The target is a thiol-disulfide isomerase from Cyanophyceae.

Target sequence: MSIFDRKSQPPSSHQSPNQEVLDYLAKQEMETYVLRLYVASNSLRSMRAIQRIQKLCEERLPGRYELEIVDIYQDPERLEQDQVFAVPTLIKQLPPPLQRLIGDMTDMDKLISCLDI

Starting minibinder sequence: MNEAEEDLFELFLEDAKNFDGNEEPFEEFFEEFVNKDLKKILSDEELKKLTIKLRIAFIEYNAELLDEEEED

All structures and effects described here come from computation, and none from experiment.

Provided Arg55→Gln and Phe58→Asn are present, the starting binder's hold on the target is predicted to loosen. On the binder's third helix, Arg55 lies against target Leu79 and Glu80 and hydrogen-bonds to the backbone of Val84, while binder Phe58 meets target Phe85. The variant has no reliable pose, so lost nonpolar contact is only a plausible cause.

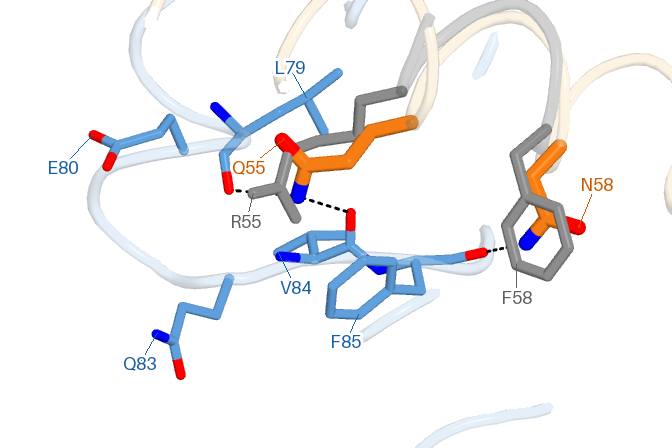
Arg55→Gln and Phe58→Asn near target Leu79, Glu80, Val84 and Phe85, with old side chains in gray, new ones in orange and target residues in blue. These views use one predicted model apiece and draw its polar contacts as dashes; a bond that most other predictions lack is treated as absent in the text.

When Phe26→Met and Ile59→Met are introduced into the starting design, predicted binding is greatly weakened. Phe26, on the binder's second helix, rests on target Phe85. Binder Ile59 sits in a hydrophobic patch formed by target Ile72, Leu79, Val84, Phe85, Ala86 and Val87. Neither methionine can be placed with confidence, but since both are nonpolar, the loss suggests that shape matters as well as hydrophobicity.

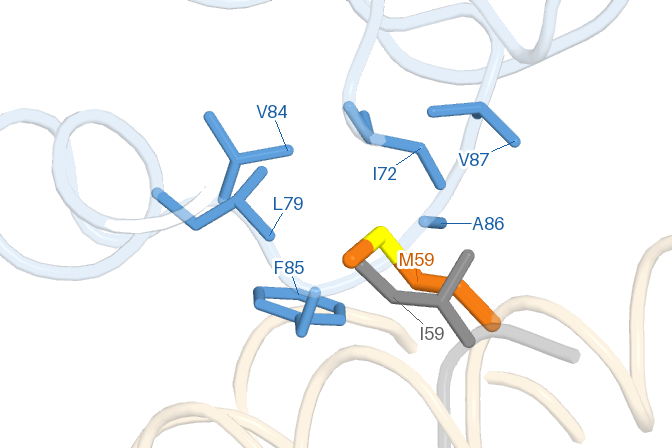
Ile59→Met among target Ile72, Leu79, Val84, Phe85, Ala86 and Val87.

The modelled interaction made by the design with Phe58→Leu and Ile59→Arg loses much of its strength against the start. One edit removes an aromatic partner of target Phe85, and the other aims a charge at the hydrophobic patch. Burying a charge is usually costly, though no dependable structure shows that happening here.

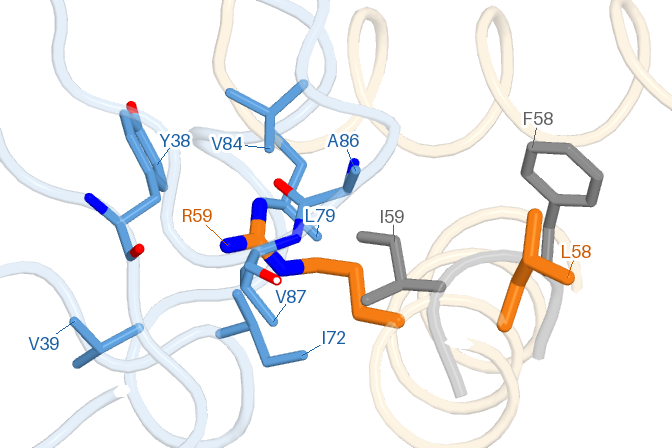
Ile59→Arg and Phe58→Leu laid onto the earlier pose, with target Ile72, Leu79, Val84, Ala86 and Val87.

Given Ile56→Lys and Asn62→Gln, the model would expect diminished binding relative to the start. Both original contacts are light: binder Ile56 grazes target Ile72, Tyr73, Pro76 and Leu79, and binder Asn62 just reaches target Phe85. The new arrangement is uncertain, but a long, charged lysine may suit those largely nonpolar neighbours poorly.

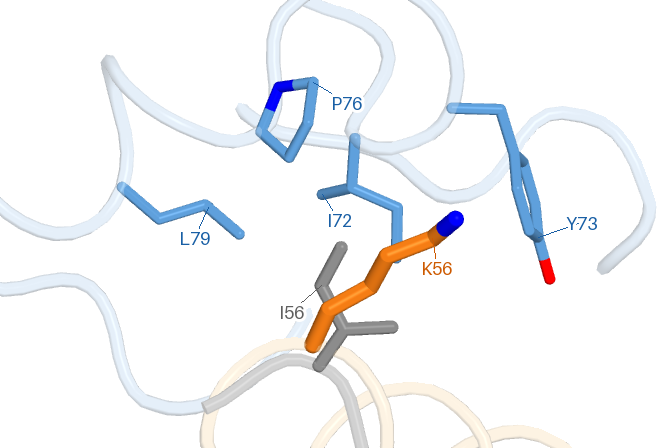
Ile56→Lys beside target Ile72, Tyr73, Pro76 and Leu79.

With Arg55→Ile and Ile59→Thr in the binder, the computed verdict is binding far worse than at the start. Isoleucine cannot make the arginine's hydrogen bond to target Val84. Threonine keeps the branched shape at binder position 59, but is smaller and brings a hydroxyl to a nonpolar surface. No trustworthy pose emerges, and the starting binder remains the best design so far.

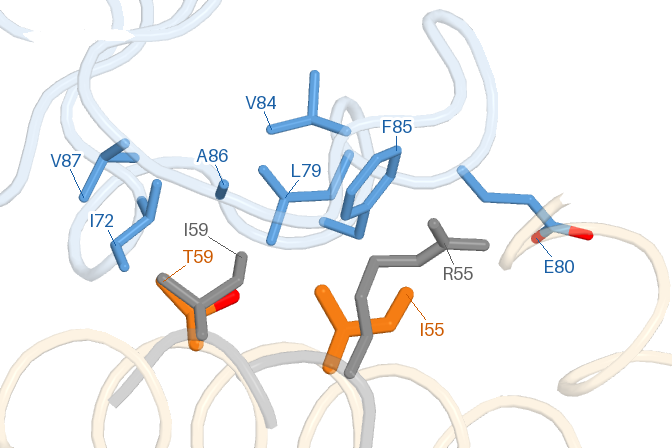
Ile59→Thr and Arg55→Ile laid onto the earlier pose, with target Ile72, Leu79, Glu80, Val84 and Phe85.

The design with Ile56→Val and Glu60→Ala is predicted to bind more strongly than the start. Val56 settles against target Ile72, Tyr73 and Pro76, which the isoleucine only brushed. Ala60 gives up the glutamate's hydrogen bond to target Tyr73 but stays in contact with that residue. Further along, binder Leu66 gains contact with target Arg45, and binder Asp67 meets and hydrogen-bonds to target Ser43, while binder Phe58 leaves target Phe85. The smaller side chains may let the helix seat better, though neither can be credited alone. Both edits are carried forward.

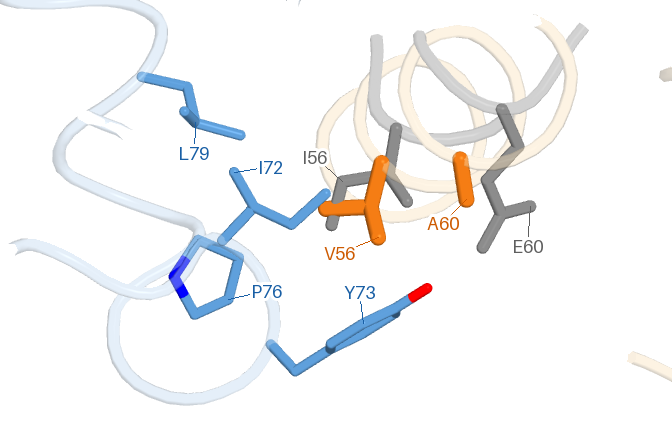
Ile56→Val and Glu60→Ala with target Ile72, Tyr73, Pro76 and Leu79.

Once Phe26→Ala and Arg55→Leu are added to this new best design, its hold on the target is expected to loosen sharply. Ala26 makes no lasting contact where the phenylalanine met target Phe85. Leu55 lies against target Leu79 and Phe85, without the arginine's backbone hydrogen bond or its contact with target Glu80. Binder Glu27 picks up target Phe85, and binder Ile59 loses target Val84. Either edit, or the pair, could be responsible.

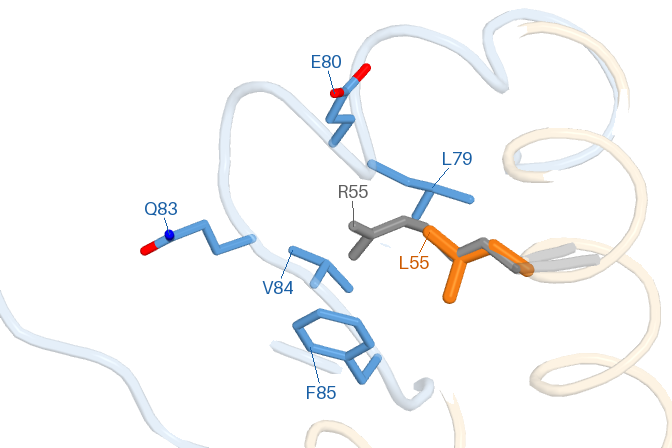
Arg55→Leu with target Leu79, Glu80, Gln83, Val84 and Phe85.

When Glu27→Arg and Leu66→Asn are introduced into the best design so far, modelled binding is much weakened. Binder Glu27 contacts target Gln83, and binder Leu66 lies along target Arg45. The edits reverse a charge at the first site and replace a nonpolar contact with an amide at the second. With no reliable pose, the contacts cannot say which matters more.

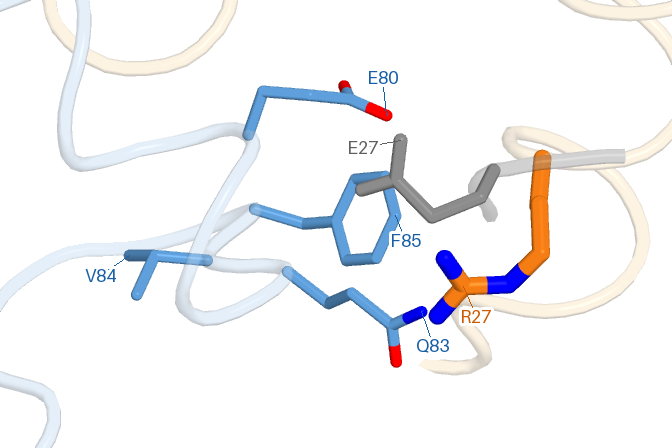
Glu27→Arg with target Glu80, Gln83, Val84 and Phe85.

The predicted interaction made by the design with Glu23→Ala and Glu27→Arg loses strength against the best design so far. Binder Glu23 has no stable partner, and Ala23 only skims target Phe85 and Ala86. Arg27 lies on target Phe85, whereas the glutamate touched target Gln83. These contacts do not clearly explain the loss, but a second setback involving Arg27 casts suspicion on it.

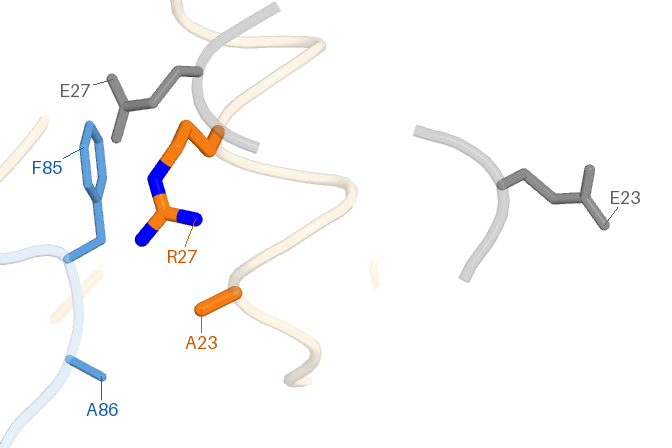
Glu27→Arg and Glu23→Ala near target Phe85 and Ala86, with the old binder laid onto the new pose.

Given Glu27→Asn and Ala60→Met, the model would expect greatly diminished binding. Asparagine shortens and neutralizes the side chain that meets target Gln83, while methionine restores bulk beside target Tyr73. Crowding there would fit the earlier gain with smaller residues, but the variant cannot be positioned reliably, and the asparagine may be just as responsible.

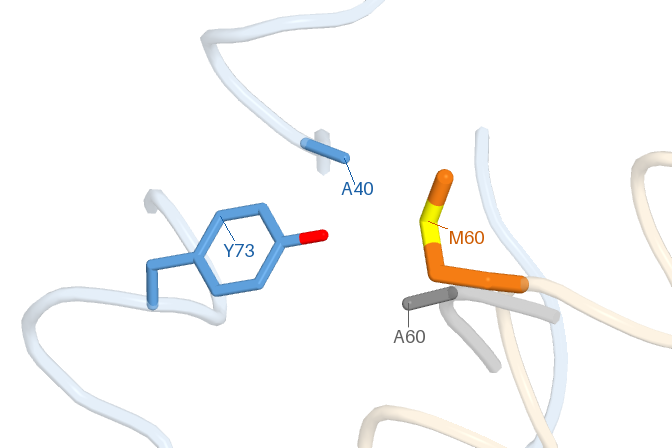
Ala60→Met with target Ala40 and Tyr73.

For Phe26→Ala with Glu70→Asp, the computed verdict is worsened binding. Ala26 again loses target Phe85, and binder Glu27 again gains it. In the binder's tail, Glu70 rests on target Arg45 and forms salt bridges with Arg45 and Arg48, although it is also near the target's negatively charged Asp104. The shorter Asp70 keeps only the bridge to Arg45. Each edit removes contact, so both may contribute.

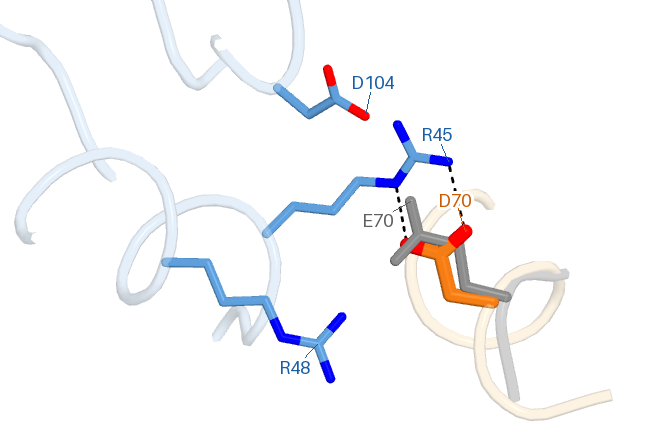
Glu70→Asp with target Arg45, Arg48 and Asp104.

The design with Phe26→Ala and Ala63→Val is predicted to bind far less strongly than the best design so far. Besides removing the ring that meets target Phe85, it enlarges binder Ala63, which lightly touches target Ser43 and Val87. A branched valine may lack room there and is less suited to a helix, but the pose is too uncertain to confirm either idea.

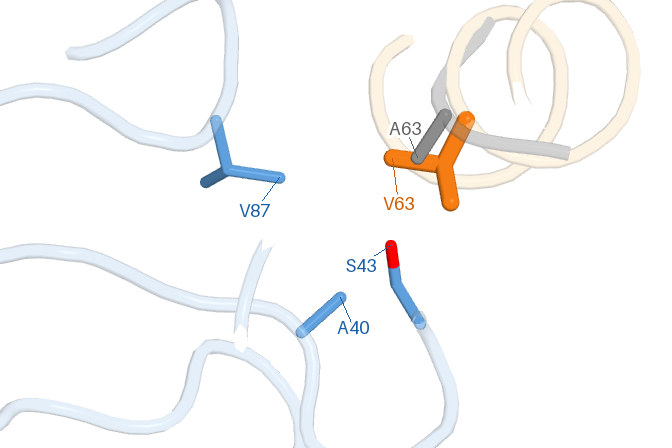
Ala63→Val with target Ala40, Ser43 and Val87.

Provided Arg55→Glu and Glu70→Gln are present, the binder's predicted hold loosens greatly. The first edit puts a negative charge at a position next to target Glu80. The second removes the charge that pairs with target Arg45 and Arg48. A poorer charge match at both sites is a reasonable inference, although the new contacts are unresolved.

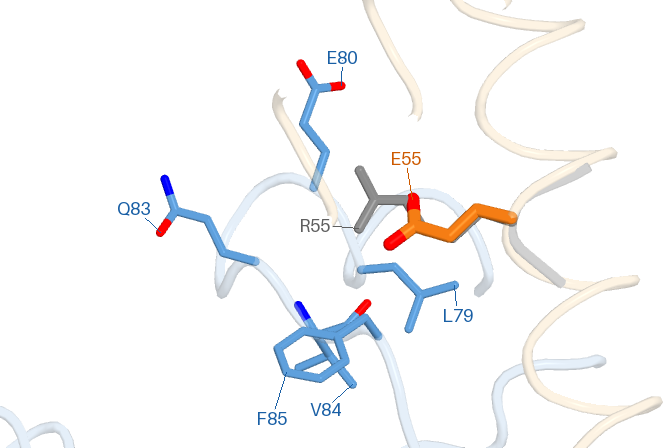
Arg55→Glu with target Leu79, Glu80, Gln83, Val84 and Phe85.

When Phe26→Met and Glu71→Arg are introduced into the best design so far, computed binding is weakened. Met26 only grazes target Phe85, which binder Glu27 now contacts. Arg71 loses the glutamate's faint touch on target Leu44 and finds no regular partner. Methionine seems an incomplete substitute for the aromatic ring, though a positive charge on a tail that faces target arginines could also hurt.

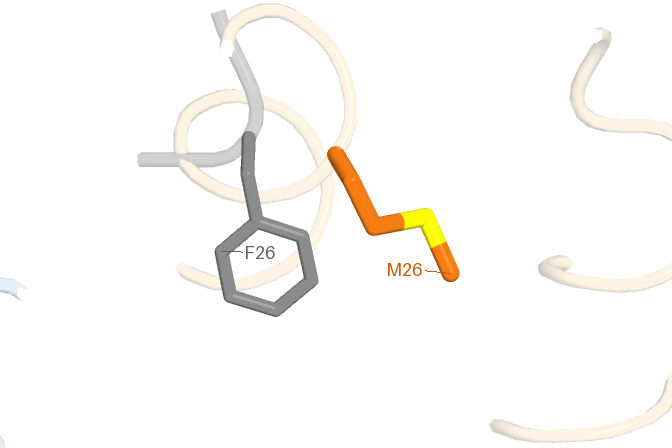
Phe26→Met with the old binder laid onto the new pose and no target residue close enough to be drawn.

The modelled interaction made by the design with Glu27→His and Ile59→Leu loses a great deal of strength. Histidine replaces the acidic side chain beside target Gln83. Leucine matches isoleucine in size and hydrophobicity but branches further from the backbone, so the target patch around Ile72, Leu79 and Val87 may be selective about shape. The paired edit and the lack of a dependable pose leave that open.

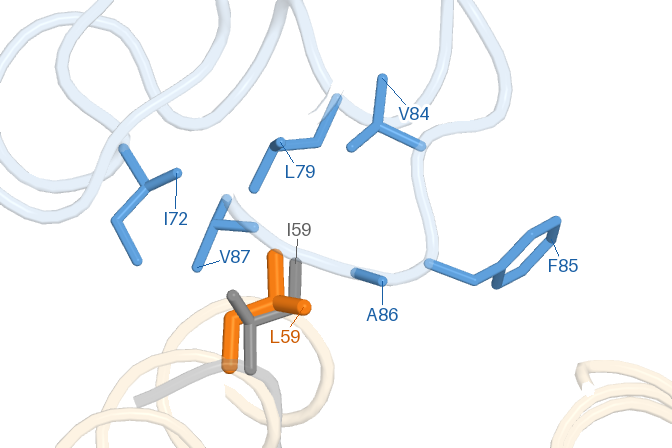
Ile59→Leu among target Ile72, Leu79, Val84, Phe85, Ala86 and Val87.

Given Ile59→Trp and Glu70→Trp, the model would expect binding far below that of the best design so far. Tryptophan is probably too large for the space that binder Ile59 fills, and at position 70 it cannot form salt bridges with target Arg45 and Arg48. Neither ring can be located with confidence.

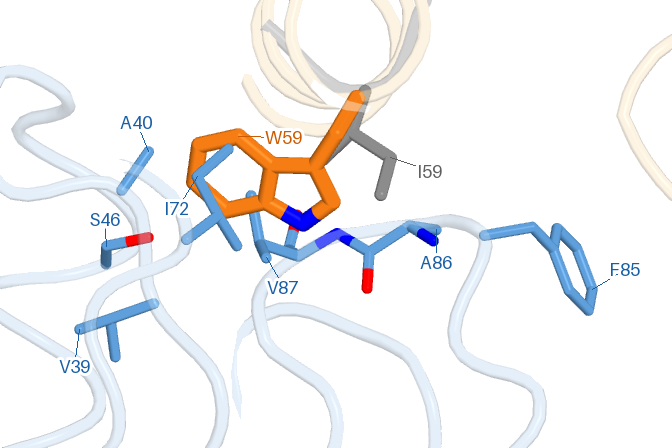
Ile59→Trp laid onto the earlier pose, with target Val39, Ala40, Ser46, Ile72, Phe85, Ala86 and Val87.

With Glu23→Ala and Thr51→Lys in the binder, the computed verdict is improved binding. Ala23 rests on target Phe85, where the glutamate had no stable contact, while neither threonine nor lysine at binder position 51 engages the target consistently. Binder Glu27 and Arg55 also gain contact with Phe85. Arg55 adds a hydrogen bond to the backbone of target Leu79 and leaves Glu80, and binder Ile59 loses target Val84.

Fuller enclosure of target Phe85 is a plausible reason for the gain. Ala23 fared worse when paired with Arg27, which again points to that arginine, though an indirect benefit from Lys51 cannot be excluded. Both edits are carried forward.

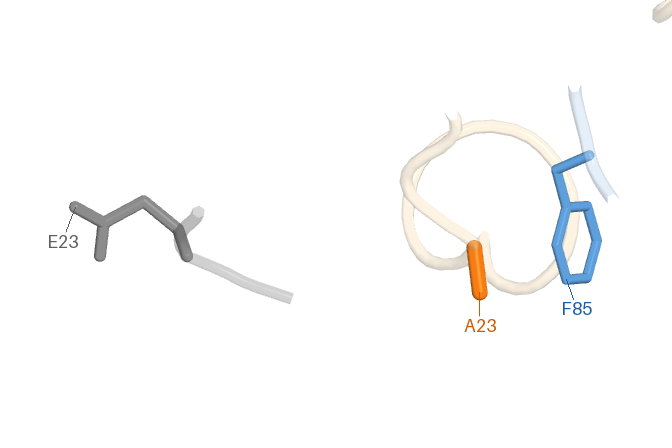
Glu23→Ala beside target Phe85, with the old binder laid onto the new pose.

The design adding Glu27→Arg and Arg55→Leu is predicted to bind far less strongly than this new best. Arg27 contacts target Phe85, as the glutamate does. Leu55 keeps the contacts with target Leu79 and Phe85 but drops the hydrogen bonds to the backbone of Leu79 and Val84. A new salt bridge between binder Lys51 and target Glu80 does not rescue the design, and the contacts alone do not establish which edit is at fault.

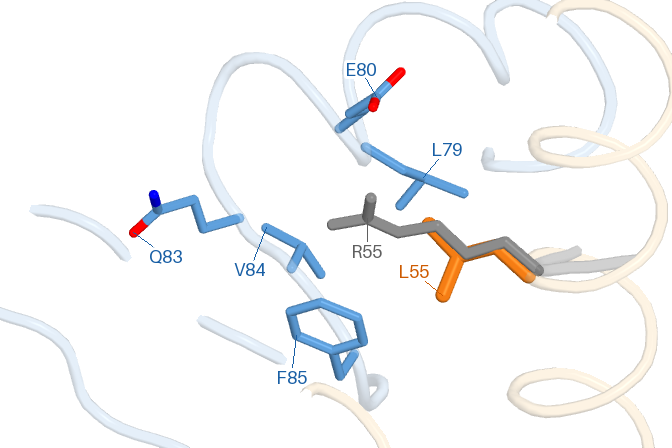
Arg55→Leu with target Leu79, Glu80, Gln83, Val84 and Phe85.

Provided Arg55→Leu comes with Glu69→Met instead, the binder's hold is predicted to tighten relative to the best design so far. Leu55 again lies on target Leu79 and Phe85 without the backbone hydrogen bonds, so those bonds appear dispensable here. Binder position 69 has no persistent target contact as either glutamate or methionine, and the contacts do not fully explain the gain.

Leucine plausibly suits its nonpolar neighbours. The earlier losses with Leu55 may therefore owe more to the accompanying Phe26→Ala and Glu27→Arg, although no design tests the leucine alone. Both edits are kept.

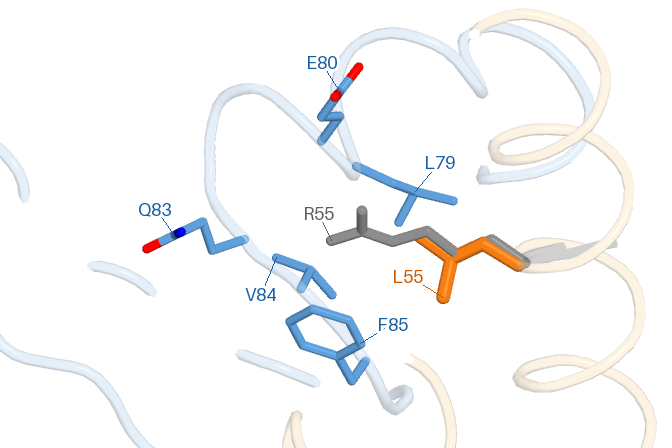
Arg55→Leu beside target Leu79, Glu80, Gln83, Val84 and Phe85.

This last design is the best overall. It carries Glu23→Ala, Thr51→Lys, Arg55→Leu, Ile56→Val, Glu60→Ala and Glu69→Met, has a confidently modelled interface, and is predicted to bind far better than the start.

Final sequence: MNEAEEDLFELFLEDAKNFDGNAEPFEEFFEEFVNKDLKKILSDEELKKLKIKLLVAFIAYNAELLDEMEED

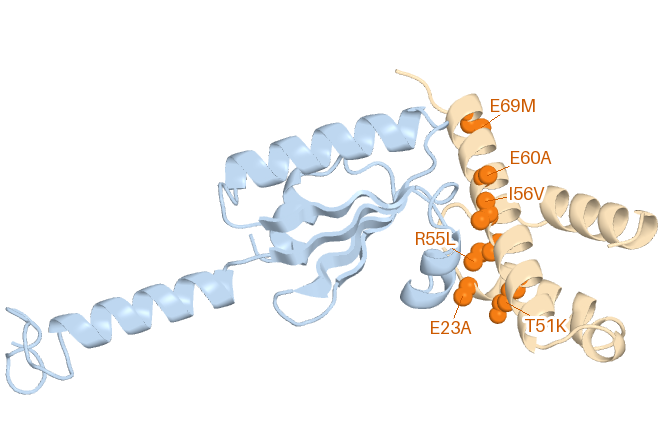
The whole final complex, with the target in pale blue, the binder in pale orange and the side chains that differ from the start as orange spheres.

The predictions favor a binder with a closely fitted nonpolar centre. Binder Ile59 fills the patch of target Ile72, Leu79, Phe85, Ala86 and Val87. Target Phe85 is further surrounded by the binder's small Ala23, aromatic Phe26, Glu27 and aliphatic Leu55. Compact side chains, Val56 and Ala60, are favored together opposite target Tyr73, while binder Ile52 covers target Pro76 and Glu77, and binder Lys48 meets target Glu80.

At the other end, the predictions favor acidic, hydrogen-bonding side chains. Binder Asp67 bonds to target Ser43 and the backbone of Leu44 and Arg45. Binder Glu70 forms a salt bridge with that arginine despite the nearby target Asp104, and binder Leu66 lies alongside it.

The edits to avoid are inferred from pairs. Every design that replaces binder Ile59 is predicted to be far worse, even with leucine, and every design that replaces Phe26, Glu27 or Glu70 also loses ground. Lysine at binder position 56, added bulk at 60 or 63, and glutamate at 55 appear only in losing designs. Hydrogen bonds need not be preserved for their own sake: the best design gives up those at positions 55 and 60, and the predictions favor it with nonpolar contact in their place.